A binder for this site had to cover greasy side chains on a patch made largely of loops, while leaving the polar side chains and backbone groups among them with partners to replace water. The target was the Cryptic loci regulator 2 N-terminal domain-containing protein of Aureobasidium pullulans, possibly just one domain of it.

Target sequence: MNIAPAPPAPQPPPVPQPQANQVVNIWLSNQNGSNGVGRVPNIVGYLQVLANHPMFAQFLGNLNKSFFDQYGLSFNFQDLPQGYTLWWKARRGNPTNQQGQVQGAFFVYGHPRGRFESASTFAVHVNSMRTGLNCVCRRC

Starting binder, a 68-residue helical miniprotein: MEEFYRSPEFRRFERRFRRALREPRFADLRRHFEASIRAARDDPEQYRIVIAFYKEYERDNPELRALA

Modelled complex:
């Protein structure tokens, strides 16, 4: 009669990490007050950056940096507000560098009055959503 | 209609990537990919840009690479 060794025990729950300089994860899709209406580009050449595309994380990193630079808060944004989508368009002229990397710009669509052309301008709108104050972004 | 030149390497990627996307769980990604390819049908530079964009996607999503 052979008794097999017990399988390894289940991993314990994660231990909370120390709080010093902790970055706070933020899911903007869960925030109240999104005014996104799902507007999208109507001109060819815009590519939608889905959440699993590496450029999505790049944009969120730009948003994190812009938010810290403008408001002093260390957030790690995980997504966009409801009704908002991320787009990318290659620069006109000579967009490709020698390493084959295509140069371009990010655009956030969804606001009823127009797109945001940078993470820094979008951060103003995001901060108004977070605080519940009247929005002073360039689109509102 | 004149057919614009498309690199054989880019056409090979396009076919391979389309094959990887056949599973139902990739329906949204497939829809976006096909729309981007369709929008580039008469624009060789835009086609190259679309291919580069989805090569970046494949690079960081290894399950797609394994399915191709």
């Amino acid at each position: 009669m052979n008794i097999a060794p017990a399988p390894p025990a289940p991993q314990p729950p994660p231990v909370p990490q120390p709080q010093a300089n902790q970055v706070v994860n933020i899911w903007l899709s869960n925030q109240n007050g999104s005014n996104g209406v799902g507007r999208v580009p109507n001109i060819v050449g815009y590519l939608q950056v889905l959440a699993n595309h590496p450029m999505f994380a790049q944009f969120l990193g730009n948003l994190n940096k812009s938010f810290f630079d403008q408001y002093g808060l260390s957030f790690n944004f995980q997504d966009l507000p409801q009704g908002y989508t991320l787009w990318w368009k290659a620069r006109r002229g000579n967009p490709t560098n020698q390493q084959g990397q295509v140069q371009g710009a990010f655009f956030v669509y969804g606001h009823p009055r127009g797109r945001f052309e940078s993470a820094s301008t979008f951060a103003v709108h995001v901060n108004s959503m977070r605080t519940g104050l009247n929005c002073v972004c360039r689109r509102c | 209609m004149e057919e614009f030149y498309r690199s054989p390497e880019f056409r090979r990627f396009e076919r391979r990537f389309r094959r990887a996307l056949r599973e139902p769980r990739f329906a949204d990604l497939r829809r976006h990919f096909e729309a981007s390819i369709r929008a580039a049908r008469d624009d060789p530079e835009q086609y190259r840009i679309v291919i580069a964009f989805y090569k970046e996607y494949e690079r960081d999503n290894p399950e797609l690479r394994a399915l191709a």

All structures and effects on binding here are a model's informed guesses, not measurements. Each mutant was made from the best design so far, called the parent, and compared with it.

With R48K+A52L+F53Y, binding was predicted to be poorer. In the binder's third helix, R48 had hydrogen-bonded to target T96, A52 had grazed target V102, and F53 had nestled among target L47, V49, H53, M55 and W88. Tyrosine brought a hydroxyl to that mostly nonpolar patch, but the mutant could not be placed reliably, and no single mutation could be blamed.

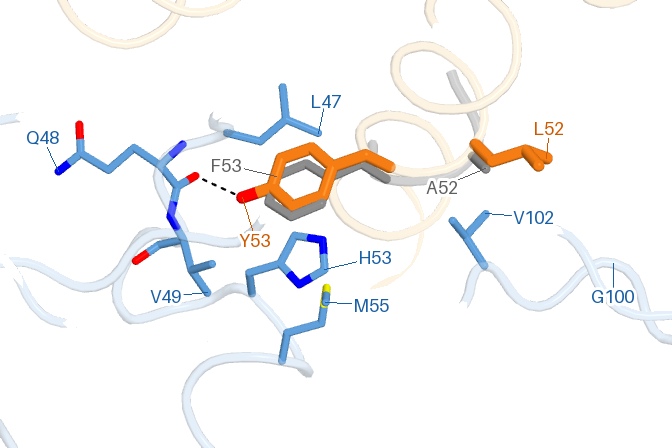
F53Y and A52L near target L47, H53, M55 and V102, with old side chains gray, new ones orange and target residues blue. Dashes in these pictures mark polar contacts in a single prediction; the text follows the consensus of the predictions, so the two can differ.

The calculation for R48S+F53V+Y57H gave weaker binding. Valine has less reach than phenylalanine, serine far less than arginine, and histidine replaced a tyrosine that had rested on target N52 and H53. Again no trustworthy complex emerged.

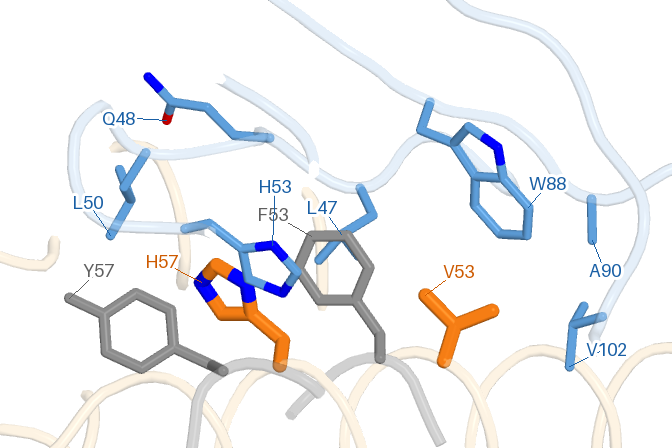
F53V and Y57H with target L47, Q48, L50, H53 and W88.

Versus the parent, D60A was predicted to bind worse. Binder D60, late in helix 3, had leaned on target P54. With no dependable pose for the alanine mutant, the contacts could not explain the loss.

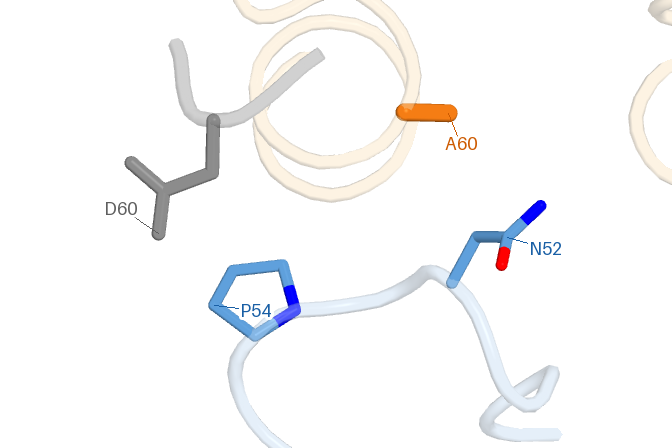
D60A, laid onto the parent's pose, beside target N52 and P54.

Recognition of the target was expected to improve greatly with R59Q. Binder R59 had made no lasting contact, whereas the neutral, shorter glutamine settled against target P54, which D60 released. Binder H32 and F53 now packed against target Q48, and binder Y57 hydrogen-bonded to its backbone, suggesting that the whole interface had seated better. This mutant became the parent.

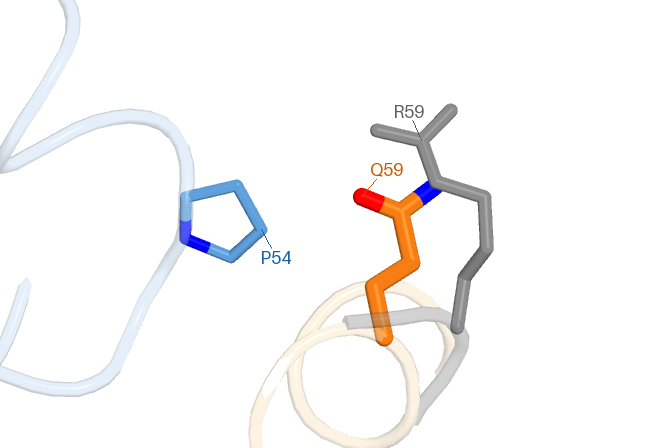
R59Q beside target P54.

With F4S+E56G, binding was likely to be better. Position 4, in a binder loop, made no steady contact as either residue. In helix 3, E56 had pressed on target H53 and P54, which glycine only brushed. Removing a side chain may have relieved crowding, although F4S could also have contributed. Both mutations were kept.

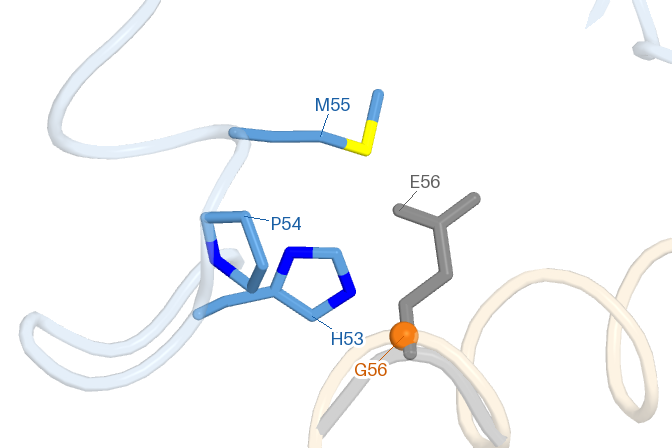
E56G with target H53, P54 and M55.

For S36H, the computed result was weaker binding. In helix 2, serine had only skimmed target L47. Histidine packed on target V44 and L47 and hydrogen-bonded to the backbone of target I43, V44 and Y46, while binder N61 lost a hydrogen bond to target N52. Added contacts evidently did not guarantee a gain.

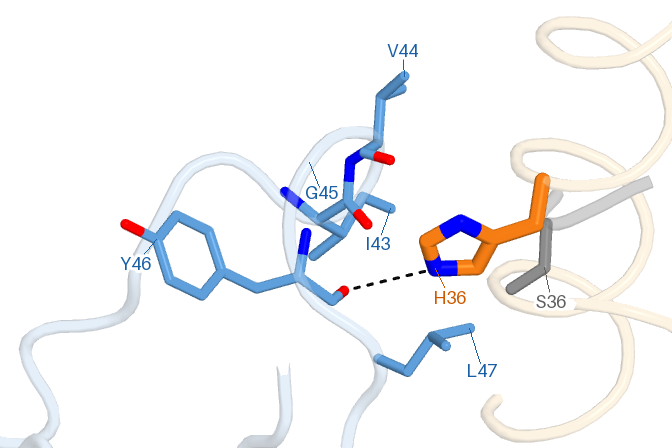
S36H against the target stretch from I43 to L47.

Against the parent, R48N+F53L was predicted to bind far worse, and its placement was uncertain. Leucine kept position 53 hydrophobic but lacked the flat ring, while asparagine was probably too short to reproduce arginine's bond to target T96. Either could have mattered.

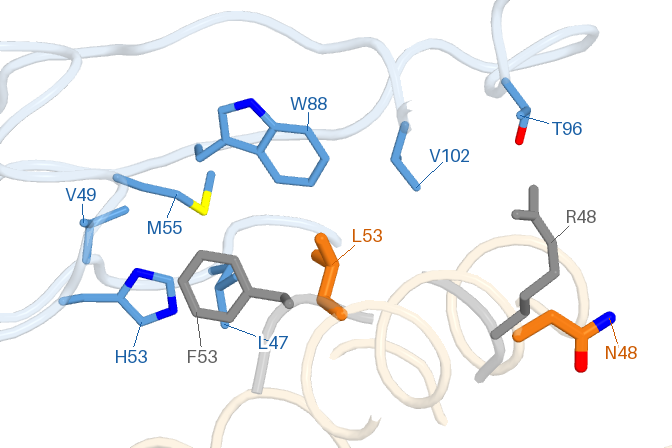
F53L and R48N with target L47, H53, M55, W88 and T96.

Recognition was expected to deteriorate with D60E. The longer acid packed on target N52 and P54, which aspartate now hardly reached, but binder Q59 left P54 and binder R48 lost its bond to target T96. The extra length perhaps displaced more useful contacts.

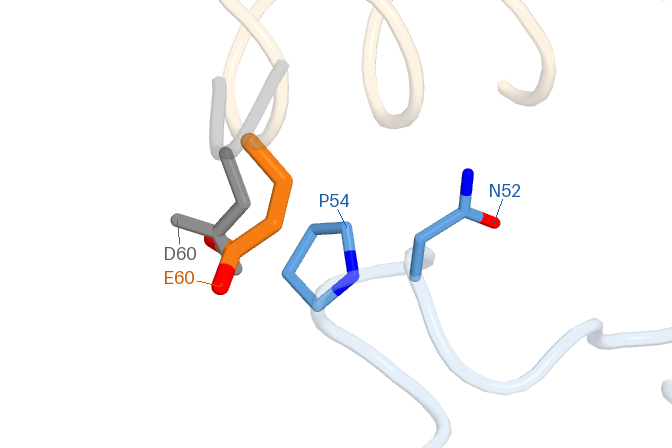
D60E beside target N52 and P54.

With Q46I+I49A+D60Y, predicted binding was much poorer. Binder position 46 lost its faint touch on target G45 and L47. Binder I49 had covered W88 and A90 on the target's strands, along with V102, and alanine left this surface largely bare. Tyrosine at 60 spread over target N52, H53 and P54, but, as with glutamate, the contacts of binder Q59 and R48 disappeared. Lost hydrophobic cover and added bulk were both plausible causes.

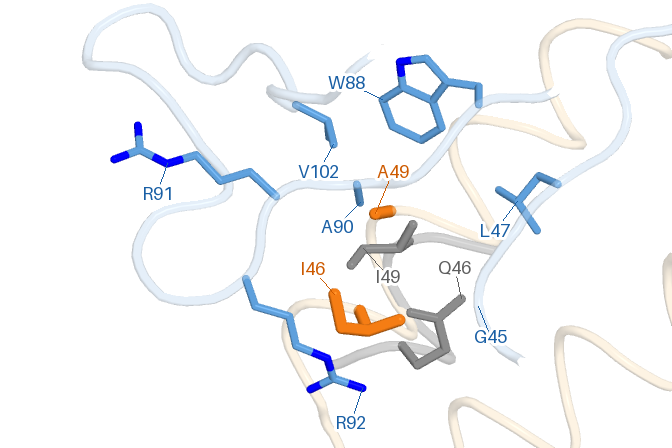
I49A and Q46I with target G45, L47, W88, A90 and V102.

The calculation for R48N+F53W+D60L gave far weaker binding and no credible pose. Tryptophan kept an aromatic ring at binder position 53 but may have been too large, a possibility that the accompanying mutations left unresolved.

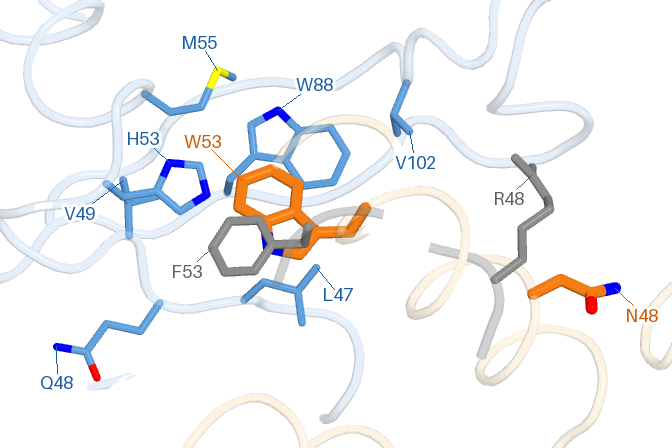
F53W and R48N with target L47, V49, H53, M55 and W88.

Versus the parent, H32N was predicted to bind better. This helix 2 residue kept its hydrogen bond to target Q48 but stopped packing against it, and binder F53 slipped off target W88. The contacts did not clearly explain the gain, though a compact amide may have supplied the bond more comfortably than a ring. H32N was carried forward.

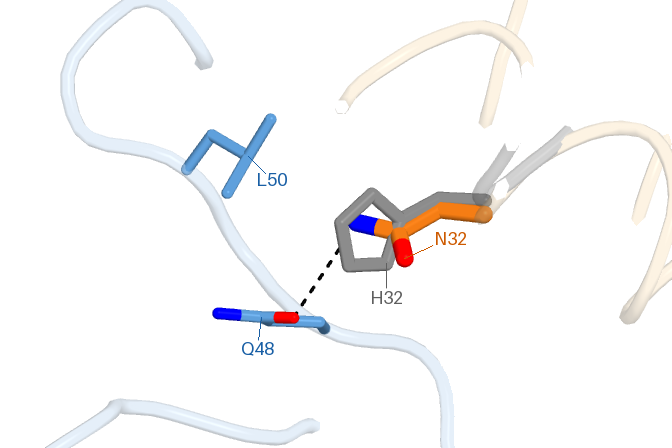
H32N near target Q48 and L50.

Recognition was expected to stay about the same with F10G+Q59R. Position 10, in helix 1, stayed off the target. The restored arginine gave up target P54, but binder D60 took it over and binder F53 regained target W88, while the side-chain bond between binder N61 and target N52 was lost. Glutamine's earlier advantage may therefore have depended on context. The parent was retained.

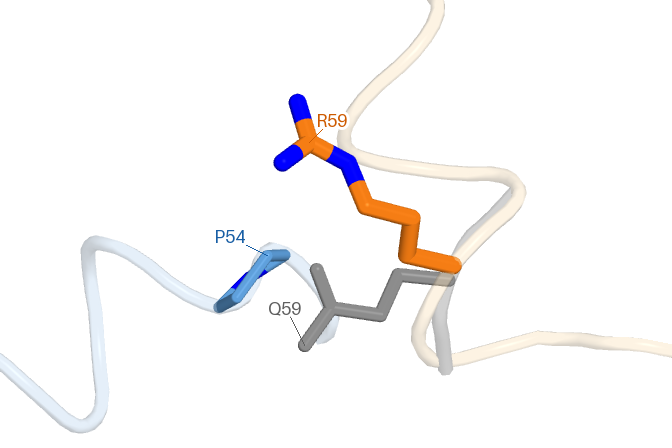
Q59R beside target P54.

With G56N, binding was likely to be far poorer. Asparagine, like glycine, scarcely touched target H53 and P54, yet binder Y57 lost its hydrogen bonds to the backbone of target Q48 and L50, and D60 replaced Q59 against target P54. This single mutation suggested that a side chain at 56 hindered the close approach of helix 3.

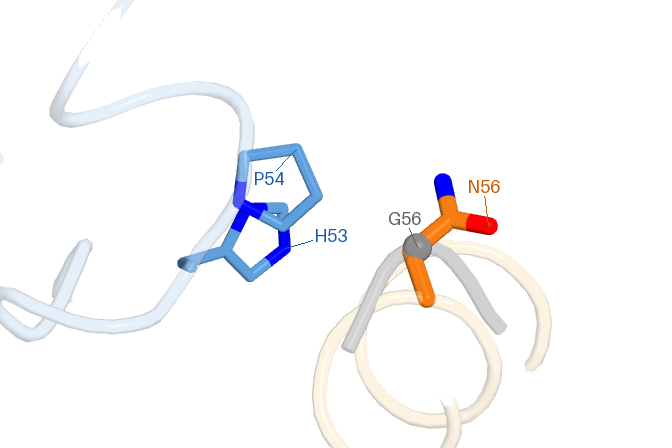
G56N with target H53 and P54.

For L29F+F53L+Y57T, the computed result was much weaker binding, without a reliable complex. Binder L29, in helix 2, had packed on target L50 and was now bulkier. Helix 3 lost its central aromatic rings, and threonine was presumably too short to reach the target backbone as the tyrosine hydroxyl had.

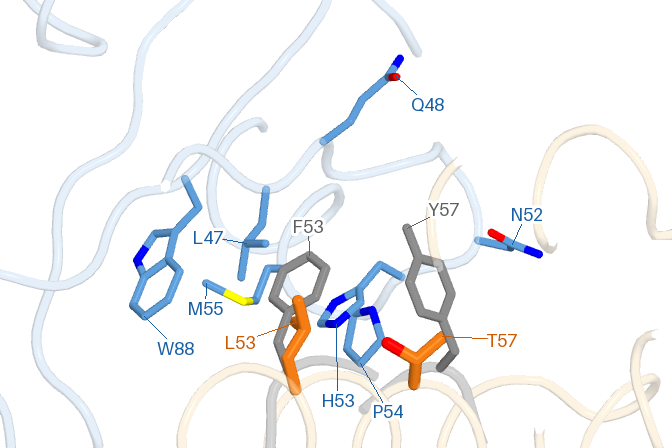
F53L and Y57T, laid onto the parent's pose, with target L47, Q48, N52, H53, M55 and W88.

Against the parent, N32Y+N61P was predicted to bind far worse. Tyrosine preserved the bond to target Q48 and added packing on Q48 and L50. In the loop after helix 3, however, N61 had packed on target N52 and hydrogen-bonded to its side chain and backbone, and proline lost all of this. Proline, which donates no hydrogen bonds and constrains the chain, was the likelier cause, but was not tested alone.

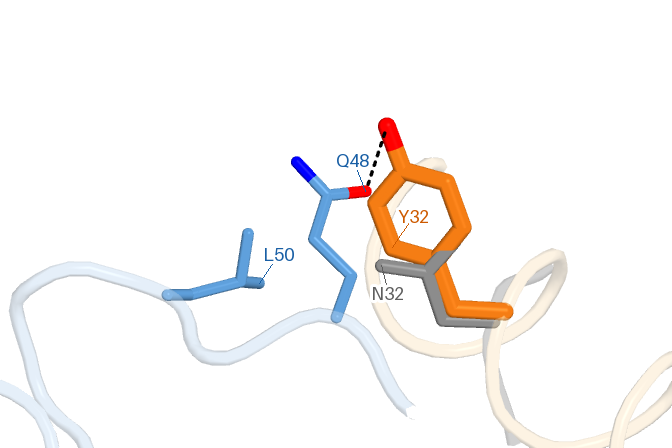
N32Y near target Q48 and L50.

Recognition was expected to deteriorate sharply with F53Q, and no convincing pose remained. This mutant isolated the binder's phenylalanine. A flexible, polar amide was probably a poor substitute for a ring lying against target L47, V49, H53 and M55.

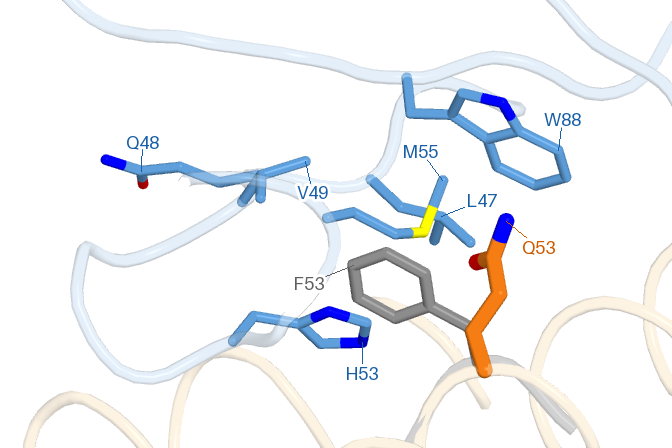
F53Q, laid onto the parent's pose, with target L47, V49, H53, M55 and W88.

With D28E+D60A+A66R, predicted binding was better. In helix 2, the longer E28 reached target L50, which aspartate had not steadily touched. A60 packed on target P54 as binder Q59 withdrew, binder N61 lost its side-chain bond to target N52, and position 66, in helix 4, stayed clear of the target. D60A had been unfavorable alone in the starting design, so either the background or its companions made the difference. All three were kept.

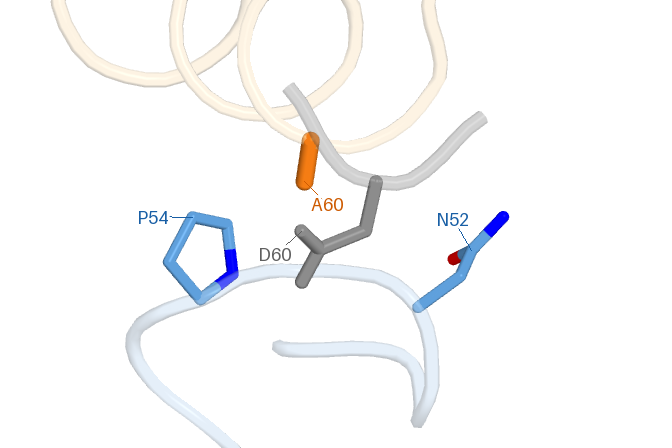
D60A beside target N52 and P54.

That last mutant was the best overall. It carried F4S+D28E+H32N+E56G+R59Q+D60A+A66R, had a confidently modelled interface, and was predicted to bind far better than the start.

Final binder: MEESYRSPEFRRFERRFRRALREPRFAELRRNFEASIRAARDDPEQYRIVIAFYKGYEQANPELRRLA

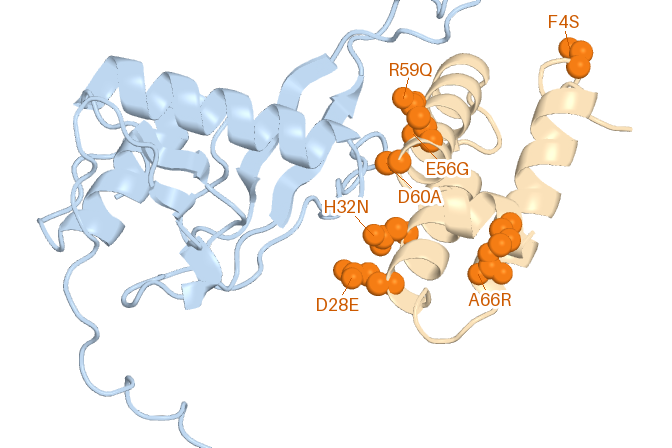
The final complex, with the target pale blue, the binder pale orange and side chains that differ from the start as orange spheres.

The predictions favored a hydrophobic center on helix 3, with binder F53 against target L47, V49, H53, M55 and W88, and binder I49 over target W88 and A90. Every mutant that replaced either fared worse, though only F53Q did so alone. Around this center they favored hydrogen-bonding side chains of suitable reach: binder Y57 to the backbone of target Q48 and L50, N32 to target Q48, and N61 to the backbone of target N52. Binder E28 and L29 covered target L50, while binder D43 and E45 formed salt bridges with target R92, a pairing that no mutant probed.

Near target H53 and P54, the predictions favored little bulk, with glycine at binder position 56 and, in the final background, alanine at 60. They argued against a polar residue at 53, asparagine at 56, larger residues at 60, histidine at 36 and, less certainly, proline at 61. Extra contacts were often poor compensation for disturbing the way helix 3 and its following loop met the target.